# Fitting a minibinder to a GAF domain-containing protein

The target, a GAF domain-containing protein from a Chitinophaga species: MPDFCEKLKSIHPNLGIWLDYFVILATVFIYYYSFWSPLKLYESQARKKWEFINFMAAKINEDYDGKFDLNFNIMLAETRFCYYIEPVKENSAFSWLSRNGRKFSLYGKILKVIWDHGSYCKPPNFRMTINQGLSGLAFREGNETSWGNIKGGFSLQETTEADSTGLNDEQKKVTKDIVIAASCPLVLTDKDVNGIKKRVIGVLNVESKSIASEELLLDASKKHTFYEEVVSLSRIYLNLHL

The starting design, a 71-residue minibinder: SKEEKELKKLKKFVSVLVEALFDDDGDPNVSEERKEEVKEEILKFFRKRNISVEDLKKEKFFEEVFKKLGL

Modelled complex:
Amino acid sequence: MPDFCEKLKSIHPNLGIWLDYFVILATVFIYYYSFWSPLKLYESQARKKWEFINFMAAKINEDYDGKFDLNFNIMLAETRFCYYIEPVKENSAFSWLSRNGRKFSLYGKILKVIWDHGSYCKPPNFRMTINQGLSGLAFREGNETSWGNIKGGFSLQETTEADSTGLNDEQKKVTKDIVIAASCPLVLTDKDVNGIKKRVIGVLNVESKSIASEELLLDASKKHTFYEEVVSLSRIYLNLHL
Amino acid sequence: SKEEKELKKLKKFVSVLVEALFDDDGDPNVSEERKEEVKEEILKFFRKRNISVEDLKKEKFFEEVFKKLGL
């Protein structure tokens, strides 16, 4: 190679400049390519972690012989600016800023689905605010990923006890056939110089359209067992993905 | 048989966990504290379903896998 390079430079005086550019570009390309193996490893690790979560969710359903058709999803909170999600209340002073029956929100936290498992999934653009539904209630009131902080209910469309704003028409359409739901806050524990801080980062939701699933919330013993499964799945997620 | 299917699913379940956290390709960013929390949740998962770790260890596959988990 060095002998070949010398011959090329002697034949064409400007070729040396082009070889220098080629060496620079090849060096940049080799440096860029050196990230390929870590990226593949990261993607493989992420896939295995989600595969494990999926196995746990599937096993919970199998323990009930599929009787309840439980559907799982995880929503993580993110800050959003300038959005239209919450329904407009009648006689609102700012109803002129509304769009399609939804109020304008300058700033707030929304819940975005990052994973789901079951016989159906939420639409890709499905969003809620932390003021809506059992999910919002669990997010706002949760201080620990535990049995006692799970918010359960019959029908996600009853909003009088679960949220302060209600659901918009699209959210109601997506949730209309749900018989039961339970939302578990995902609480991250951060250690810093000032001690241990707990932060709610999202919620794990479990829902069912099966009429039979009502017994999971009506029978105290079955509810306890069900809630413990939800907590276990929530803790696995928190420890694997963070 | 049903029993063979359940055993195969359990082997896959534990294998995926070992590959994600404890194998050479496991995520190095997951702290040892978090790995211990995951192990505790898995033991609780087995206990609730009356799955004995000691009975599973009688098979060489599970003995090797649980050794990697520290069980």

The site on the target was mostly helical, with a hydrophobic patch formed by Phe52, Phe55, Met56, Ile236 and Leu240. Around it lay charged residues, including Lys59, Asp63, Glu229 and Arg235. The binder met this surface with two helices and the loop between them.

Each step made one edit to the binder and compared the result with the current lead, the best design up to that point. All structures and binding outcomes here were predicted by computer, not measured in a laboratory.

## The loop and the hydrophobic patch

Step 1 changed aspartate 25 to leucine, at a loop position that made a backbone hydrogen bond with target Gln45. The variant scored far below the starting design. It could not be placed reliably on the target, so its contacts were unknown. Aspartate often stabilizes turns, and leucine may have upset the loop's shape.

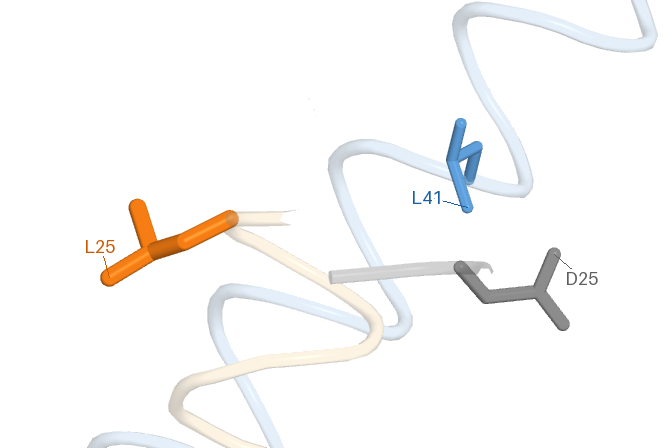
Aspartate 25 to leucine, overlaid on the earlier pose near target Leu41, with the old side chain gray, the new one orange and the target blue. Here and below, any dashes link polar atoms that lie close in one sampled model; the description keeps to bonds found in a majority of the models.

Step 2 changed phenylalanine 45 to glutamine in the second helix, where the ring rested against target Met56 and Lys59. This was a much poorer predicted binder, again without a dependable pose. A polar amide was probably a weak substitute for a broad hydrophobic ring.

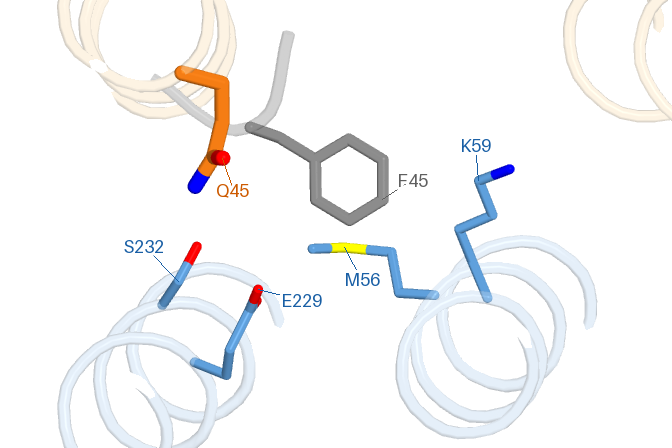
Phenylalanine 45 to glutamine, overlaid on the earlier pose beside target Met56, Lys59, Glu229 and Ser232.

Step 3 switched leucine 17 to lysine, replacing a first-helix side chain that touched target Phe52. The edit was expected to reduce affinity sharply. No trustworthy arrangement of the complex emerged, though burying a charge beside an aromatic patch was a plausible cost.

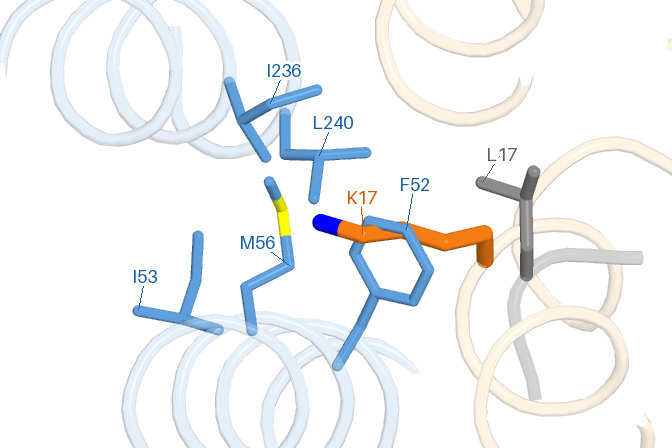
Leucine 17 to lysine, overlaid on the earlier pose among target Phe52, Ile53, Met56, Ile236 and Leu240.

Step 4 took valine 16 to leucine. The valine sat in the first helix against target Lys48, Glu51, Phe52 and Phe55. The variant was a far better predicted binder and became the current lead. Leu16 kept all those partners except Lys48, while binder Ala20 gained contact with target Leu240 and binder Asp27 lost a salt bridge to target Lys49. Leucine favors helices more than valine does, and its longer reach may have fitted the two rings better.

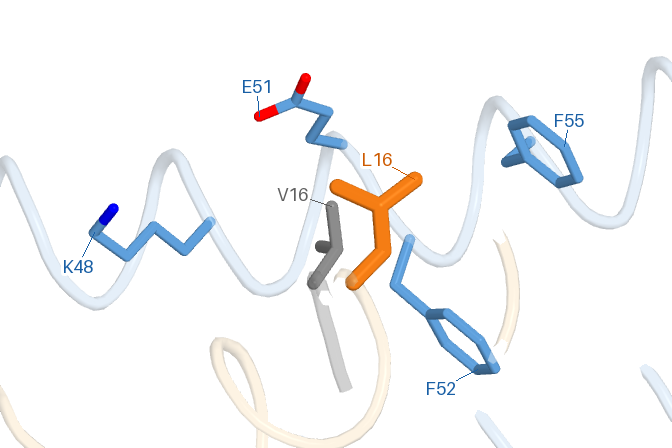
Valine 16 to leucine, with target Lys48, Glu51, Phe52 and Phe55.

## The polar margins

With Leu16 carried forward, step 5 changed asparagine 29 to phenylalanine. This loop residue only grazed target Gln45 and Lys49. The design scored below the current lead. The ring merely brushed target Lys49, although binder Leu21 gained contact with target Leu240. A hydrophobic group with little to cover perhaps suited the loop less well than asparagine.

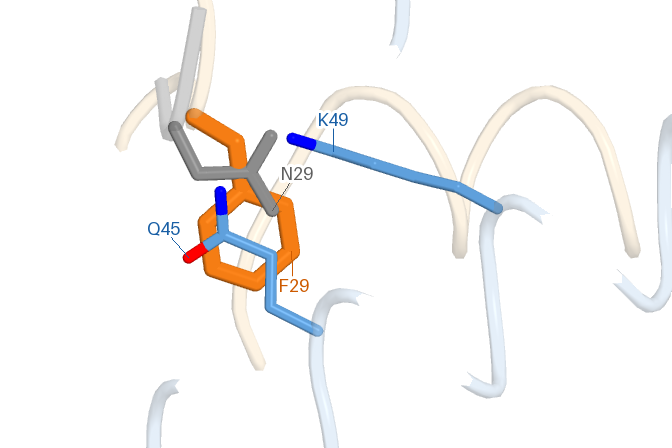
Asparagine 29 to phenylalanine, near target Gln45 and Lys49.

Step 6 changed glutamate 41 to leucine in the second helix. The glutamate lay against target Ile236, hydrogen-bonded to Ser232 and formed a salt bridge with Arg235. The result was a poorer predicted binder. Leucine touched the same residues but could make neither polar bond, which likely explained the decline.

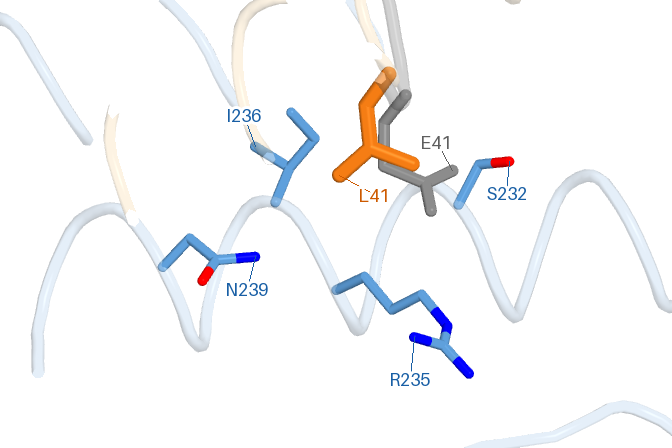
Glutamate 41 to leucine, with target Ser232, Arg235, Ile236 and Asn239.

## The inward faces of the helices

Step 7 changed leucine 17 to phenylalanine, at the binder position resting on target Phe52. The variant scored far below the current lead. The new ring still met Phe52, but binder Ala20 lost contact with target Leu240. Taken with the lysine result, this suggested that the position needed a particular shape as well as hydrophobicity.

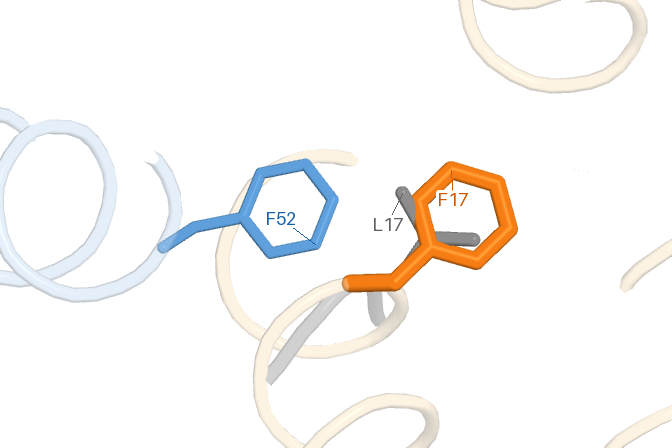
Leucine 17 to phenylalanine, beside target Phe52.

Step 8 took phenylalanine 45 to serine, replacing the ring that lay on target Met56 and Lys59. This edit was expected to reduce affinity. Serine made no lasting contact, and other links disappeared, including binder Phe13 with target Met56 and binder Ile42 with target Phe52. As with glutamine, the likely cost was the missing ring, which may also have steadied its neighbors.

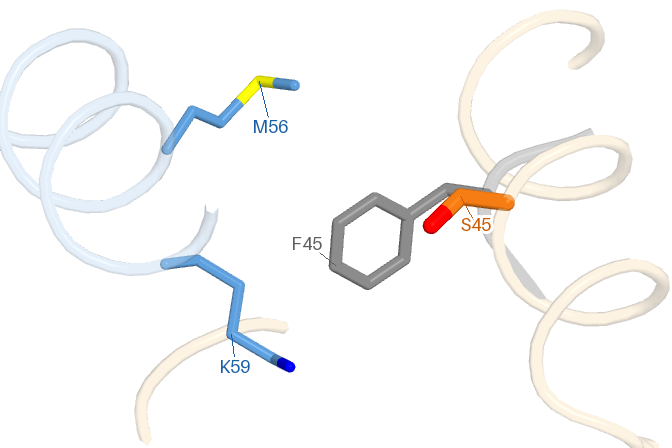
Phenylalanine 45 to serine, with target Met56 and Lys59.

Step 9 changed alanine 20 to glycine in the first helix, where the methyl group nestled against target Lys49 and Leu240. The design was a much poorer predicted binder. Glycine hardly reached either partner, and binder Lys12 and Leu16 came away from target Phe55. Removing the methyl probably cost both packing and helix stability.

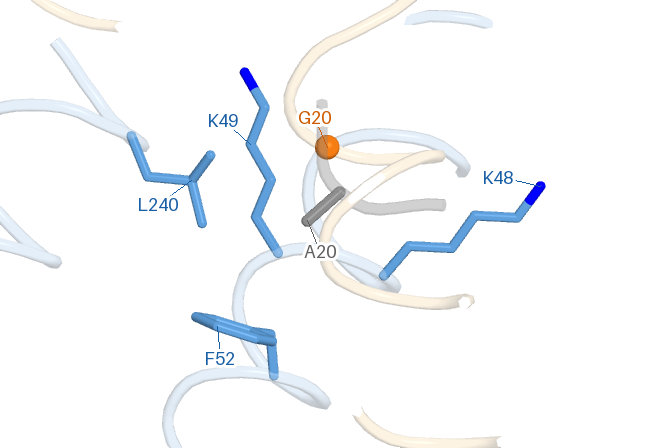
Alanine 20 to glycine, among target Lys48, Lys49, Phe52 and Leu240.

## The loop beside target Gln45

Step 10 switched asparagine 29 to lysine, where the original side chain skimmed target Gln45 and Lys49. It scored below the current lead, even though the lysine made fuller contact with both. Placing a positive charge near target Lys49, or losing asparagine's influence on the loop, may have outweighed that gain.

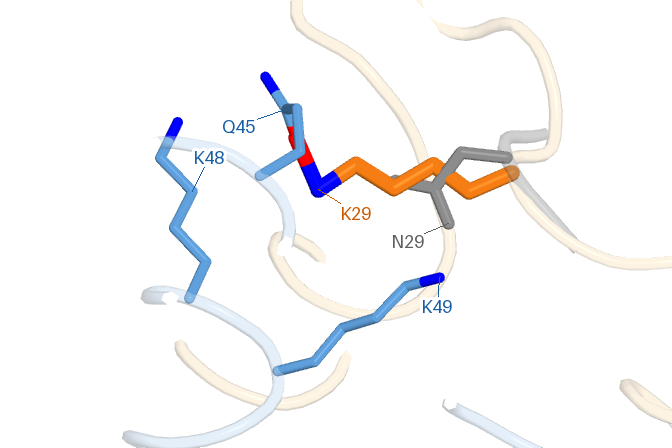
Asparagine 29 to lysine, with target Gln45, Lys48 and Lys49.

Step 11 lengthened aspartate 23 to glutamate, at a loop position in marginal contact with target Gln45. The variant was a poorer predicted binder. Glutamate settled against Gln45 and nothing shifted elsewhere, so the contacts did not explain the result.

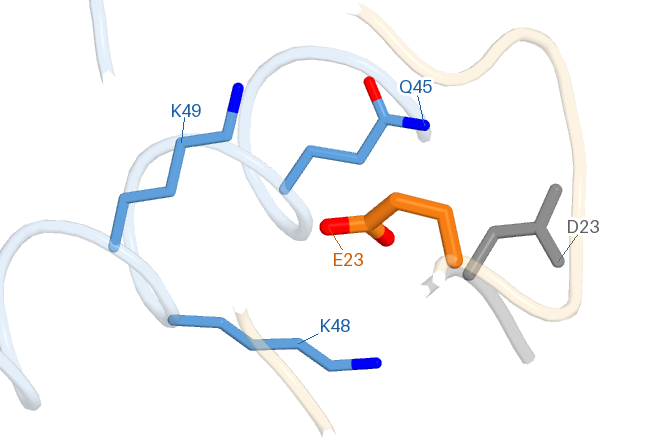
Aspartate 23 to glutamate, near target Gln45, Lys48 and Lys49.

Step 12 changed asparagine 29 to histidine, again at the fringe of target Gln45 and Lys49. The edit was expected to reduce affinity. Histidine made only glancing contact with that lysine. Three different replacements had now fallen short, hinting that asparagine mattered more for loop shape than for direct contact.

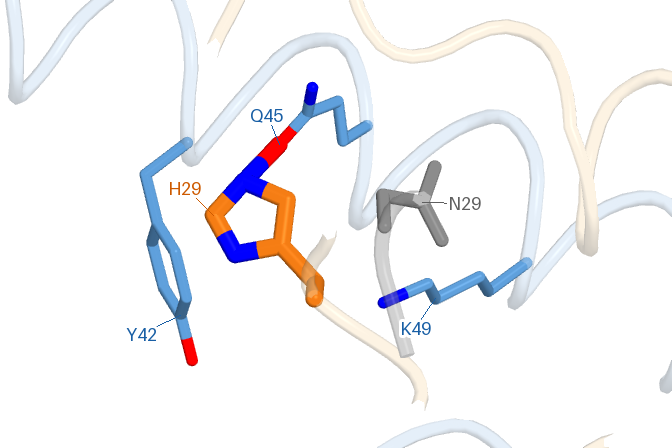
Asparagine 29 to histidine, with target Tyr42, Gln45 and Lys49.

Step 13 changed aspartate 23 to asparagine, neutralizing a side chain that just reached target Gln45. The design scored about level with the current lead, and the edit was not kept. The contact stayed faint. Alongside the glutamate result, this suggested that length mattered more than charge here.

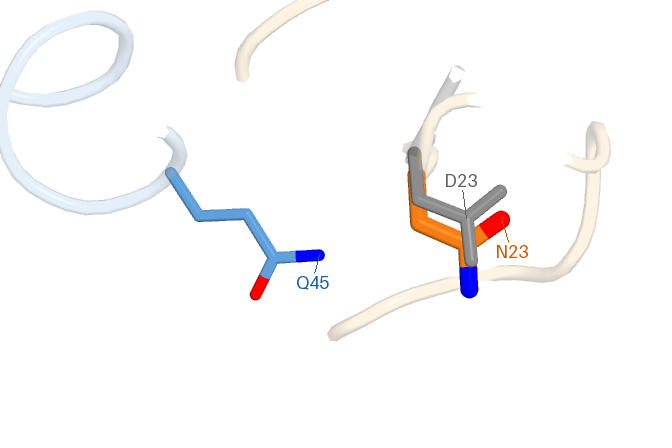
Aspartate 23 to asparagine, beside target Gln45.

## Along the first helix

Step 14 changed phenylalanine 13 to histidine. The original ring lay among target Phe52, Phe55 and Met56. The variant was a poorer predicted binder. Histidine kept both aromatic partners but traded Met56 for target Glu51, and binder Leu16 lost contact with both target rings. The more polar side chain seemed to shift how the helix sat on the patch.

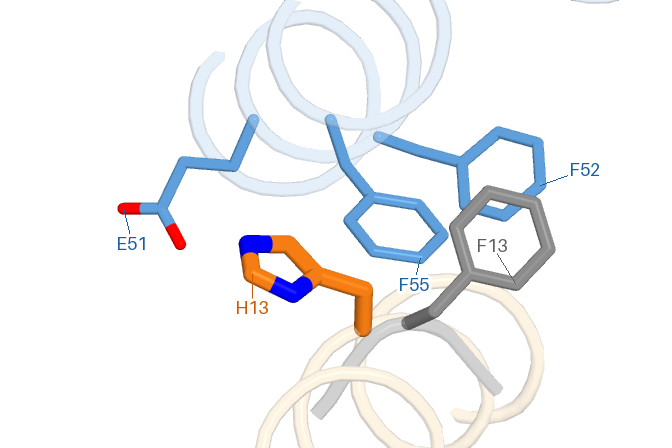
Phenylalanine 13 to histidine, with the old binder overlaid on the new pose beside target Glu51, Phe52 and Phe55.

Step 15 took lysine 12 to proline, at a position leaning on target Phe55. The design scored far below the current lead. Proline still touched Phe55, but salt bridges from binder Glu6 to target Lys59 and from binder Lys9 to target Glu62 vanished. Proline lacks the backbone amide hydrogen that a helix relies on, so it probably distorted this stretch.

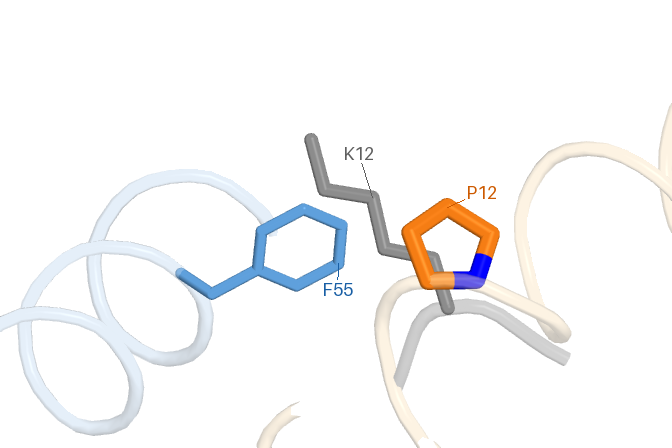
Lysine 12 to proline, beside target Phe55.

Step 16 changed alanine 20 to glutamate, where the small side chain met target Lys49 and Leu240. This was expected to reduce affinity greatly. Glutamate kept both contacts and added a hydrogen bond to that lysine's backbone, so the contacts alone offered no explanation. One possibility was the cost of confining a larger, charged group in a space suited to a methyl.

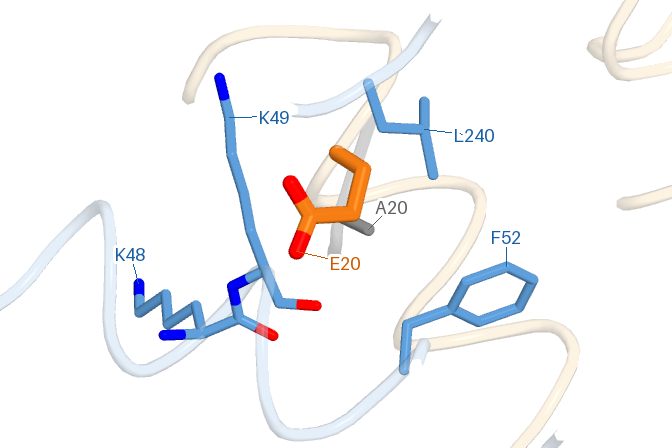
Alanine 20 to glutamate, among target Lys48, Lys49, Phe52 and Leu240.

## The second helix and the acidic rim

Step 17 changed the binder's lysine 48 to arginine. The lysine made only light contact with target Glu228 and Glu229. The variant scored far above the current lead and replaced it. Arg48 lay against both glutamates, formed a salt bridge with Glu229 and hydrogen-bonded to target Ser232. A like-charge pairing of binder Lys44 with target Arg235 also disappeared, though others arose elsewhere. Arginine's longer reach and broad guanidinium group probably let it engage several partners at once.

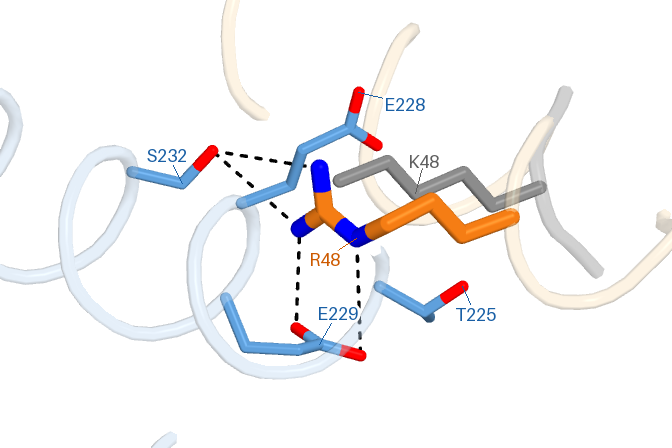
Lysine 48 to arginine, with target Thr225, Glu228, Glu229 and Ser232.

With Leu16 and Arg48 in place, step 18 changed arginine 49 to lysine. The arginine formed salt bridges with target Asp63 and Glu229 while sitting near target Lys59. The result was a far poorer predicted binder. Lysine retained both bridges, leaving the size of the drop unexplained by its own contacts. Some contacts shifted along the binder's first helix and loop, so arginine's geometry may have helped position the whole binder.

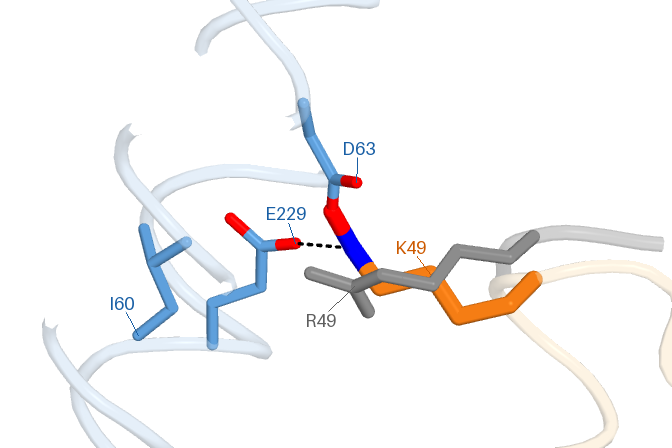
Arginine 49 to lysine, with target Ile60, Asp63 and Glu229.

## The whole interface

The best design overall came from step 17 and was a far better predicted binder than the start. It carried two edits, valine 16 to leucine and lysine 48 to arginine, and its interface was modelled with confidence.

The final sequence: SKEEKELKKLKKFVSLLVEALFDDDGDPNVSEERKEEVKEEILKFFRRRNISVEDLKKEKFFEEVFKKLGL

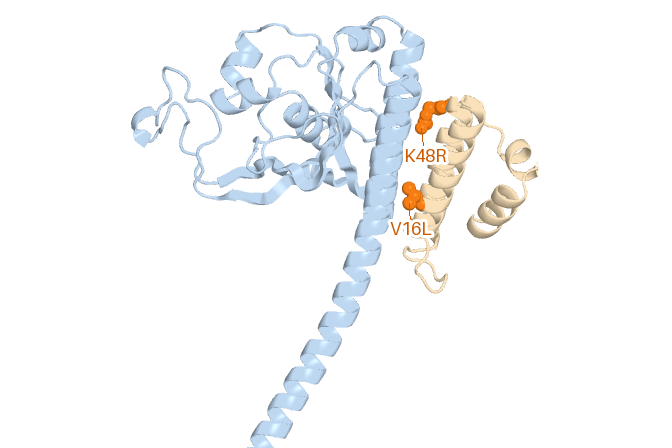
The final complex, with the target pale blue, the binder pale orange and the edited side chains Leu16 and Arg48 as orange spheres.

The predictions favored a binder that covered the target's hydrophobic patch with closely fitted side chains. That meant phenylalanine at binder positions 13 and 45 beside target Met56, leucine at 16 and 17 against target Phe52, and a small alanine at 20. At the rim, they favored binder Glu41 facing target Ser232 and Arg235, and arginine over lysine at binder positions 48 and 49, facing the target's acidic residues.

In the binder's loop, the preference was for short polar residues: aspartate or asparagine at 23, aspartate at 25 and asparagine at 29. The predictions argued against polar or charged replacements on the hydrophobic face, extra bulk at 17, and helix breakers such as proline at 12 or glycine at 20. Added contact alone was not enough, as a side chain also appeared to need the size and chemistry that suited its surroundings.